Scientist: The target is a DUF1059 domain-containing protein: MKTMTCKELGGQCDQELSAESWDEMVKVMTKHVMEKHPDVAKEMEKMHKQDPQKWGKEMKPKWNAAPDL

The starting binder is a nanobody, with both chains numbered sequentially: ELQLVESGGGLVQAGGSLTVSCAASGRGFSDSDLAWSRQAPGKERELVAGIEPDGSTFYADTVKGRFTISRDNAKNTLYLQMNSLKPEDTAMYYCAAATIDGDYGGTPRFYWGQGTQVTVSG

The two are predicted to dock like this:
Amino acid sequence: MKTMTCKELGGQCDQELSAESWDEMVKVMTKHVMEKHPDVAKEMEKMHKQDPQKWGKEMKPKWNAAPDL
Amino acid sequence: ELQLVESGGGLVQAGGSLTVSCAASGRGFSDSDLAWSRQAPGKERELVAGIEPDGSTFYADTVKGRFTISRDNAKNTLYLQMNSLKPEDTAMYYCAAATIDGDYGGTPRFYWGQGTQVTVSG
């Protein structure tokens, strides 16, 4: 299990998000942003149109480096 | 790559009921987290209800017990049944979907409709 904050994943708040895998963390972050941060969701879609792989390329290494608790 | 179109809004008397619908086209509806949000004039958009691919639901406290979210994956349609409507429920209601593009380990994707107006007169 690893824990990252919304801000660490490109969001706007300090909410801690925990998951057992990267795929699950992406699901957790996606749901959190949809529920709490519609403005972040709009910015993520804007970034996606410019570079579809940018978010994943930036965030997955952070997940890989995060301590396993 | 979802396109979402809301319908079913209208004028309704306080205490009445109304169902709004969201028709989806494209791919990924069945795997998406779906939600209804609303925005009243001069206020921020707020989450009303959400439903996960497995059918698990969430409701804002302000609508709990009065509103029911549901999904029909065979028809690619999201519903919001609104009962015991109050003037405070007057807002533009937006359908939203969140899914994960599988490329590059997963990329969050977000889709919104243009909204349907619900007006509750008292």
């Amino acid at each position: 299990m690893k824990t990252m904050t919304c801000k660490e994943l490109g969001g706007q708040c300090d909410q801690e998000l925990s998951a057992e895998s990267w795929d699950e963390m992406v699901k957790v972050m996606t749901k959190h942003v949809m529920e709490k941060h519609p403005d972040v969701a709009k910015e993520m879609e804007k970034m996606h149109k410019q570079d579809p792989q940018k978010w994943g390329k930036e965030m997955k290494p952070k997940w890989n480096a995060a301590p396993d608790l | 790559e979802l396109q979402l179109v809301e319908s079913g809004g209208g004028l309704v008397q306080a205490g009445g009921s109304l169902t709004v619908s969201c028709a989806a086209s494209g791919r990924g509806f069945s795997d998406s987290d779906l939600a209804w949000s609303r925005q009243a004039p001069g206020k921020e958009r707020e989450l009303v209800a959400g439903i996960e691919p497995d059918g698990s639901t969430f409701y804002a406290d302000t609508v709990k017990g009065r509103f029911t979210i549901s999904r029909d994956n065979a028809k690619n349609t999201l519903y919001l049944q609104m009962n015991s409507l109050k003037p405070e429920d007057t807002a533009m209601y937006y359908c939203a979907a969140a899914t994960i593009d599988g490329d590059y380990g997963g990329t969050p994707r977000f889709y919104w409709g243009q909204g349907t107006q619900v007006t509750v007169s008292g």

All structures and binding outcomes here are computed predictions, not measurements.

The first mutation is P108I. In the binder's CDR3 loop, Pro108 rests against target Val26, Thr30, Met44 and Trp55. Suppose I claim the variant is a better predicted binder than its parent. Do you agree?

Colleague: I disagree; it is predicted to bind far worse. No reliable bound arrangement emerges. Proline's compact ring may both fit this patch and hold the loop in shape.

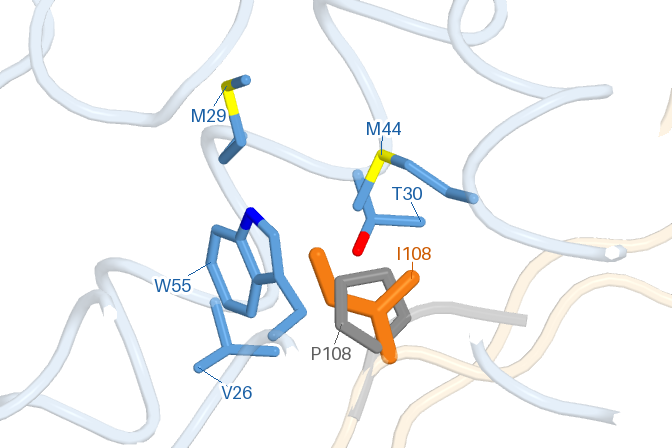
P108I is shown near target Val26, Thr30, Met44 and Trp55, with the old side chain gray, the new one orange and target residues blue. Only one of the repeated predictions is pictured each time, with dashes for its possible hydrogen bonds; the discussion ignores those that don't recur across predictions.

Scientist: Binder Thr107 touches target His48. With T107Y, would the modelled binder hold on more firmly?

Colleague: No, less firmly, and its predicted placement is uncertain. A rigid aromatic ring may be hard to accommodate here.

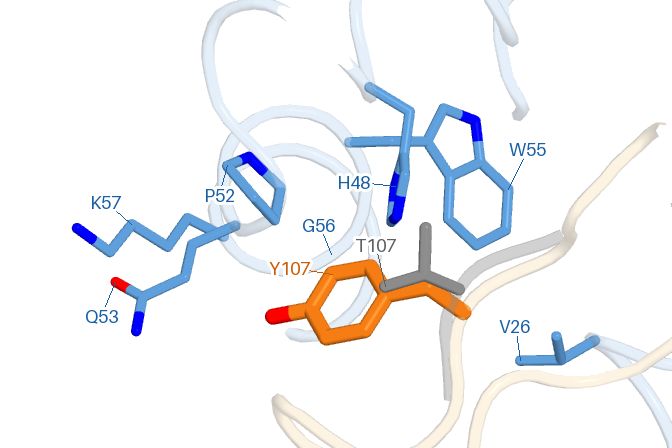
T107Y is shown with target His48, Pro52, Gln53 and Trp55.

Scientist: Ala98, in CDR3, lies against target Met34. Pick the word for predicted binding with A98D: stronger or weaker?

Colleague: Weaker, by a wide margin, with no dependable complex. Putting a charge against methionine probably costs favorable interactions with water.

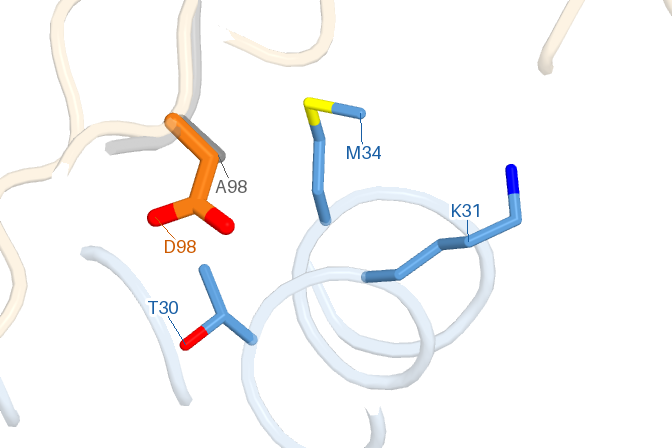
A98D is laid onto the parent's pose beside target Thr30, Lys31 and Met34.

Scientist: A98K puts the opposite charge beside target Met34. What does that do to predicted affinity?

Colleague: It lowers it sharply, again without a trustworthy pose. Since both charges fail, the site likely prefers something small and uncharged.

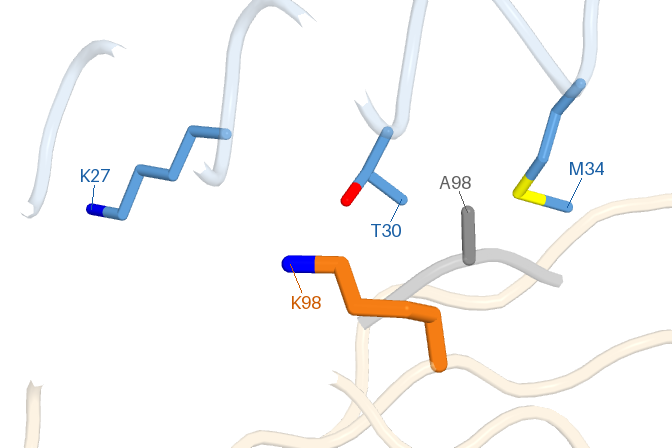
A98K is shown with target Lys27, Thr30 and Met34.

Scientist: T107E replaces the threonine next to target His48. What is the expected outcome?

Colleague: Likely comparable to the parent, so the starting design stays. Glu107 keeps that contact, reaches target Pro52 and Gln53, and hydrogen-bonds to the backbone of target Gly56, while binder Phe110 stops packing against target Glu45. A flexible polar chain seems tolerated, but its added contacts bring no net gain.

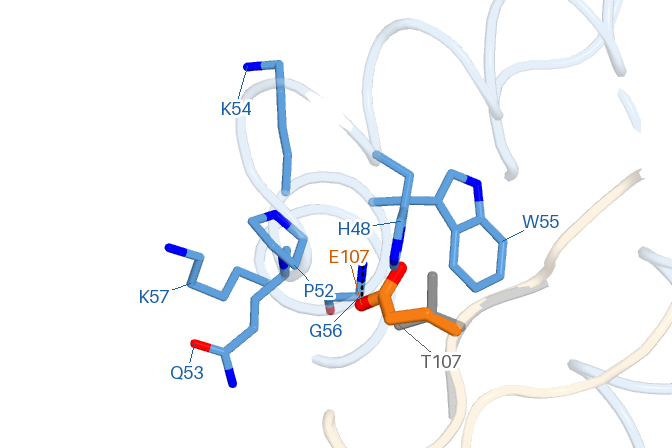
T107E is shown with target His48, Pro52, Gln53 and Gly56.

Scientist: CDR3's Phe110 sits among target Thr30, Val33, Met34, Ala41, Met44 and Glu45, and its backbone hydrogen-bonds to that glutamate. I claim F110S improves predicted binding. Agree or disagree?

Colleague: Disagree; the prediction is far worse, with no settled binding position. Serine is presumably too small and polar to fill this largely hydrophobic pocket.

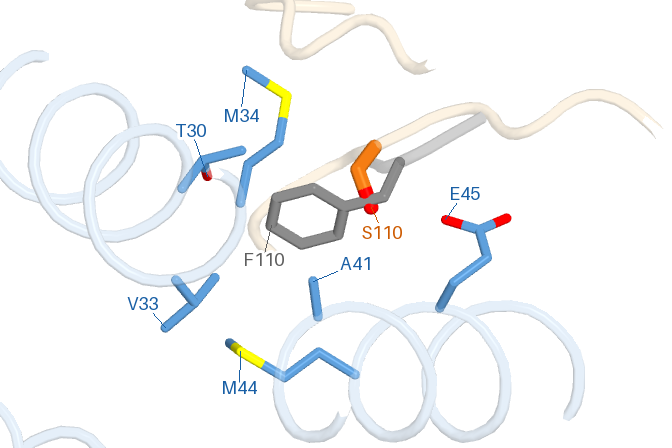
F110S is shown with target Thr30, Val33, Met34, Ala41, Met44 and Glu45.

Scientist: Asp33, in CDR1, only grazes target Lys31 and Met34. Would D33L give a firmer predicted hold?

Colleague: Yes, the modelled hold is firmer, and this variant becomes the parent. Leu33 packs against both residues, probably because it suits methionine and lysine's hydrocarbon stem. Binder Arg45 now meets target Pro38, and binder Phe58 meets target Lys31 and Glu35. Meanwhile, binder Ala98 eases off target Met34, and binder Arg109 loses its packing and salt bridge with target Glu45.

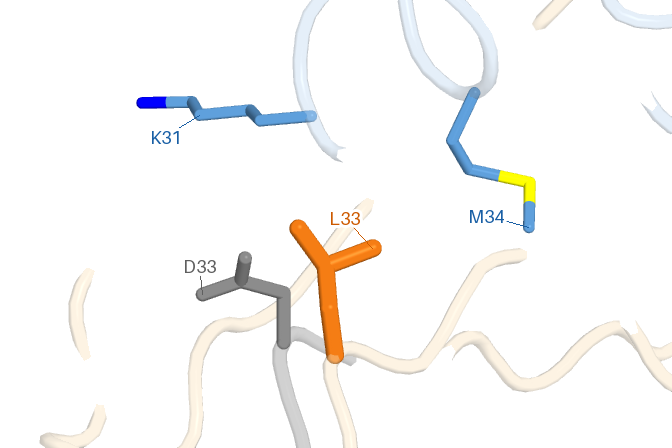
D33L is shown with target Lys31 and Met34.

Scientist: Binder Ala98 now just brushes target Thr30 and Met34. With A98F, is predicted binding stronger or weaker?

Colleague: Much weaker, and no convincing complex forms. A hydrophobic replacement fails like the charged ones, which suggests that space is the shared problem.

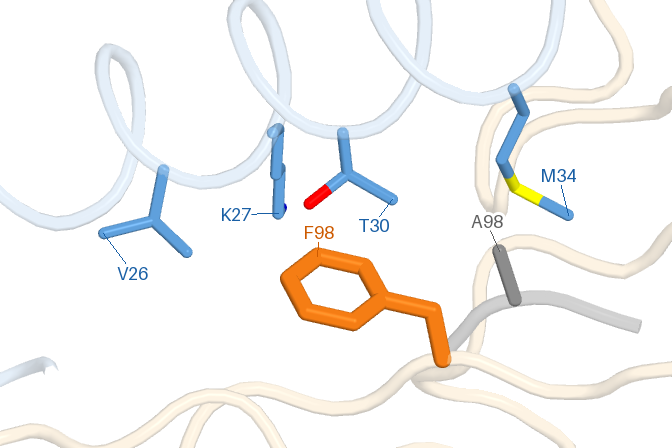
A98F is shown with target Val26, Lys27, Thr30 and Met34.

Scientist: Binder Pro108 still contacts target Val26, Thr30, Met44 and Trp55. Tell me what P108D does to computed affinity.

Colleague: It lowers it greatly. Asp108 leaves that patch and touches target His48 instead, while binder Tyr104 loses target Gln53. A carboxylate is probably a poor match for the mostly nonpolar surface proline covers.

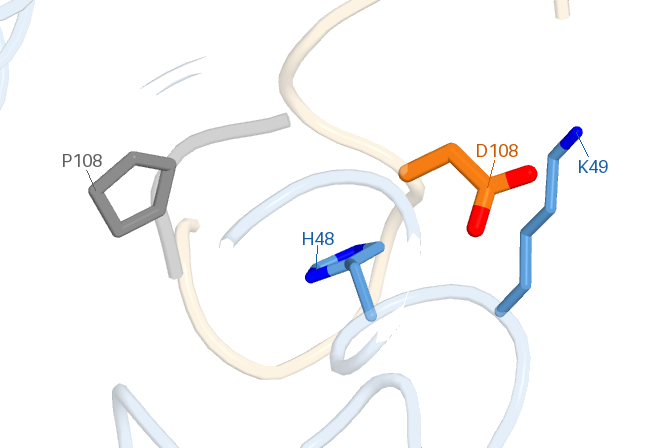
P108D is shown near target His48 and Lys49, with the parent laid onto the new pose.

Scientist: Gly106, in CDR3, scarcely reaches target Trp22, Val26 and Trp55. What outcome is expected for G106P?

Colleague: Likely much improved, making this the new parent. Pro106 packs against target Trp22, Asp23 and Val26. Binder Ile100 gains target Thr30, and binder Arg109 recovers its salt bridge to target Glu45. The ring plausibly adds nonpolar surface while stiffening the loop in a useful shape.

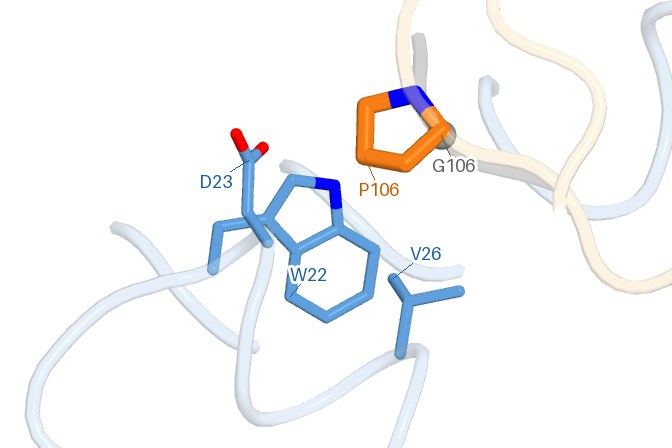
G106P is shown with target Trp22, Asp23 and Val26.

Scientist: P108V replaces the proline on target Val26, Thr30, Met44 and Trp55 with a similarly sized residue. I claim better predicted binding. Agreed?

Colleague: No, it is predicted to bind far worse. Val108 keeps only Thr30 of that patch, and its backbone hydrogen-bonds to target His48. Binder Trp112 gains target Ala41 and Glu45, but binder Ile100 and Arg109 lose their recent gains. With isoleucine, aspartate and valine all failing, proline's particular geometry appears to matter.

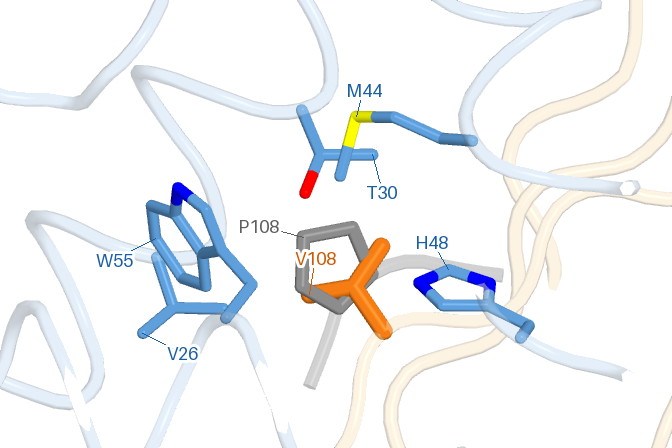
P108V is shown with target Val26, Thr30, Met44, His48 and Trp55.

Scientist: CDR3's Gly102 has no consistent contact with the target. Would G102Y make the modelled grip firmer?

Colleague: Yes, it is predicted to be firmer, and the mutation joins the parent. Tyr102 packs against and hydrogen-bonds to target Asp23, which binder Pro106 gives up. Binder Asp101 hydrogen-bonds to target His48 and binder Thr107 meets target Trp55, though binder Arg109 loses its salt bridge. The benefit may come from both tyrosine's reach and the loop's adjustment.

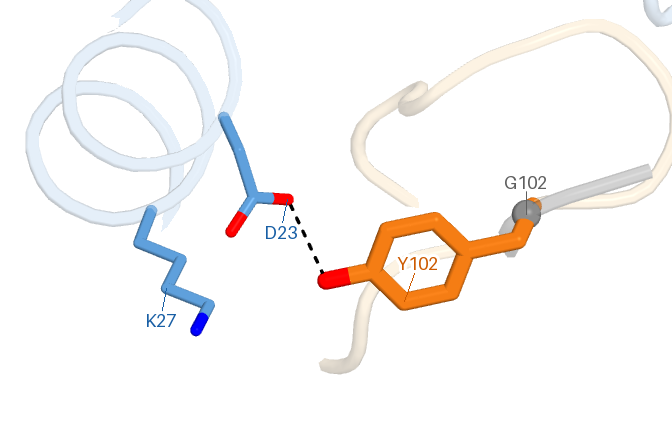
G102Y is shown with target Asp23 and Lys27.

Scientist: Phe58, in CDR2, leans on target Glu35. Is predicted binding stronger or weaker with F58W?

Colleague: Weaker. Trp58 touches the same glutamate, while binder Glu52 stops packing against target Lys31. The larger ring may disturb its neighbors without gaining a partner.

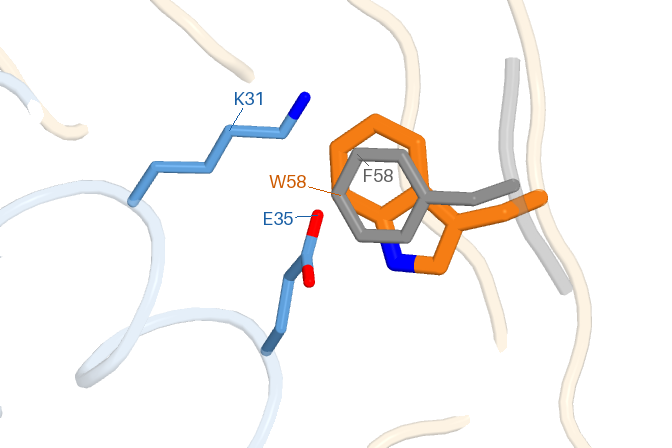
F58W is shown with target Lys31 and Glu35.

Scientist: L33D restores aspartate where binder Leu33 covers target Lys31 and Met34. What happens to predicted affinity?

Colleague: It falls steeply, so leucine stays. Asp33 keeps only Met34, despite the lysine's opposite charge. Binder Arg45, Ala96 and Asp101 lose interactions, and binder Glu52 sits near the like-charged target Glu35. Binder Arg109 regains its salt bridge, but that does not compensate. Leucine seems to help seat the wider interface.

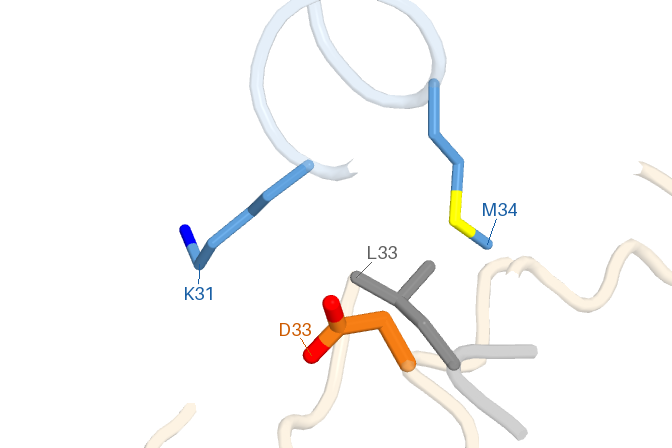
L33D is shown with target Lys31 and Met34.

Scientist: Ala97, in CDR3, makes only glancing contact with target Met34. What is the expected result of A97S?

Colleague: Likely comparable, and the parent is kept. Ser97 is just as peripheral, so its hydroxyl probably changes little at the interface.

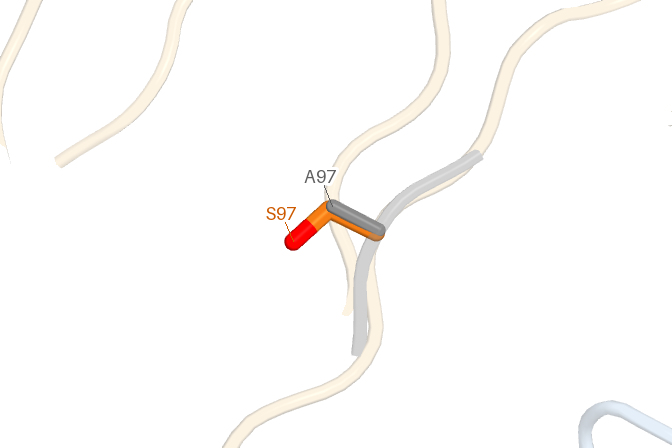
A97S is shown with no target residue close enough to draw.

Scientist: CDR3's Ile100 lies along target Val26, Lys27 and Thr30. My claim is that I100Y gives a better predicted binder. Agree or disagree?

Colleague: Disagree; it comes out worse. Tyr100 keeps those partners, but binder Tyr102 loses target Asp23, and binder Thr107 shifts from target Trp55 to His48. Although binder Pro106 and Arg109 regain contacts, the bulkier ring may unsettle the loop.

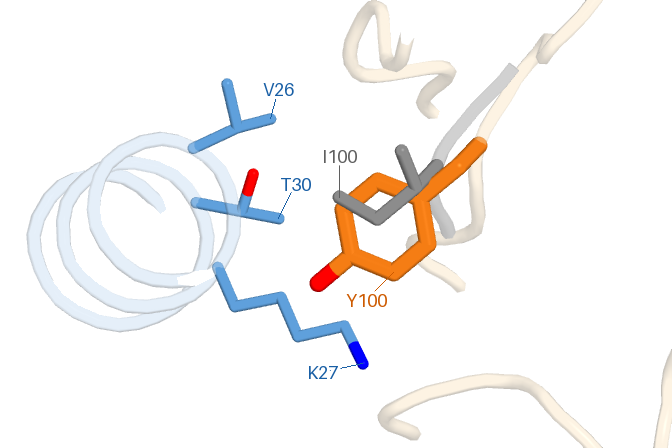
I100Y is shown with target Val26, Lys27 and Thr30.

Scientist: Binder Phe110 nestles among target Thr30, Val33, Met34, Ala41 and Met44. Would F110W be expected to hold more firmly?

Colleague: No, less firmly in the prediction. Trp110 keeps those contacts and adds hydrogen bonds, to the backbone of target Thr30 and from its own backbone to target Glu45. Binder Arg109's salt bridge also returns. However, binder Pro108 loses target Val26, binder Thr107 loses target Trp55, and binder Asp101 loses its hydrogen bond. Fitting tryptophan probably displaces the rest of the loop.

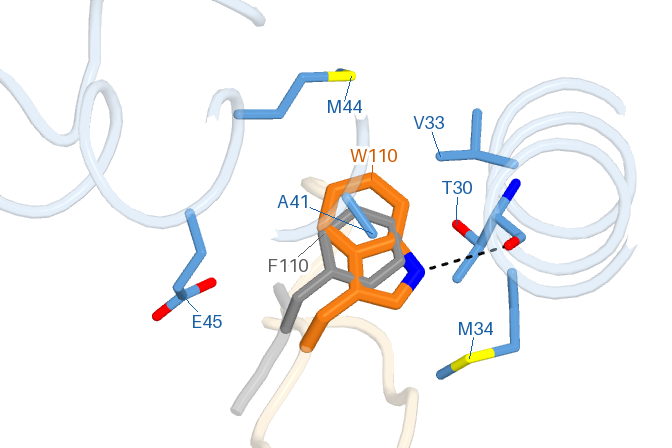
F110W is shown with target Thr30, Val33, Met34, Ala41, Met44 and Glu45.

Scientist: Which design is best overall?

Colleague: The D33L/G102Y/G106P variant, which has a confidently modelled interface and is predicted to bind far better than the start: ELQLVESGGGLVQAGGSLTVSCAASGRGFSDSLLAWSRQAPGKERELVAGIEPDGSTFYADTVKGRFTISRDNAKNTLYLQMNSLKPEDTAMYYCAAATIDYDYGPTPRFYWGQGTQVTVSG

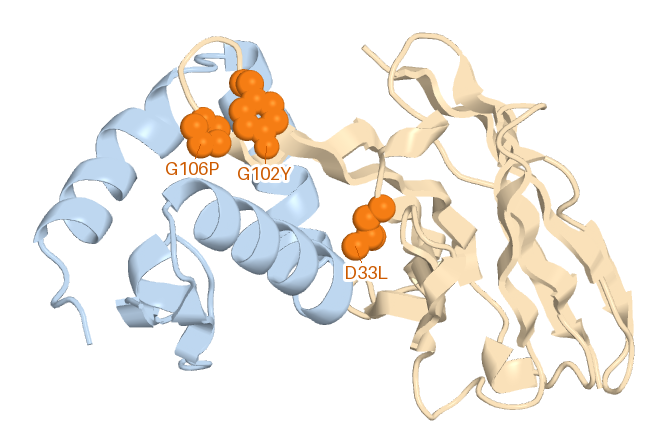
The final complex has the target in pale blue, the binder in pale orange and the D33L/G102Y/G106P side chains as orange spheres.

Scientist: What does this target want from a binder?

Colleague: The predictions favor closely fitted nonpolar side chains against its helices. Binder Phe110 fills the pocket around target Val33, Met34 and Met44, while binder Pro108 covers target Val26 and Trp55, with binder Ile100 and framework Trp112 adding contact. They also favor binder Leu33 against target Lys31 and Met34, binder Pro106 against target Trp22 and Val26, and binder Tyr102 hydrogen-bonding to target Asp23.

On the binder, they disfavor replacing Pro108, enlarging Ala98, putting aspartate at 33 or serine at 110, and adding aromatic bulk at 58, 100, 107 or 110. Extra hydrogen bonds or a salt bridge do not guarantee better predicted binding; the fit of the whole loop appears to matter more.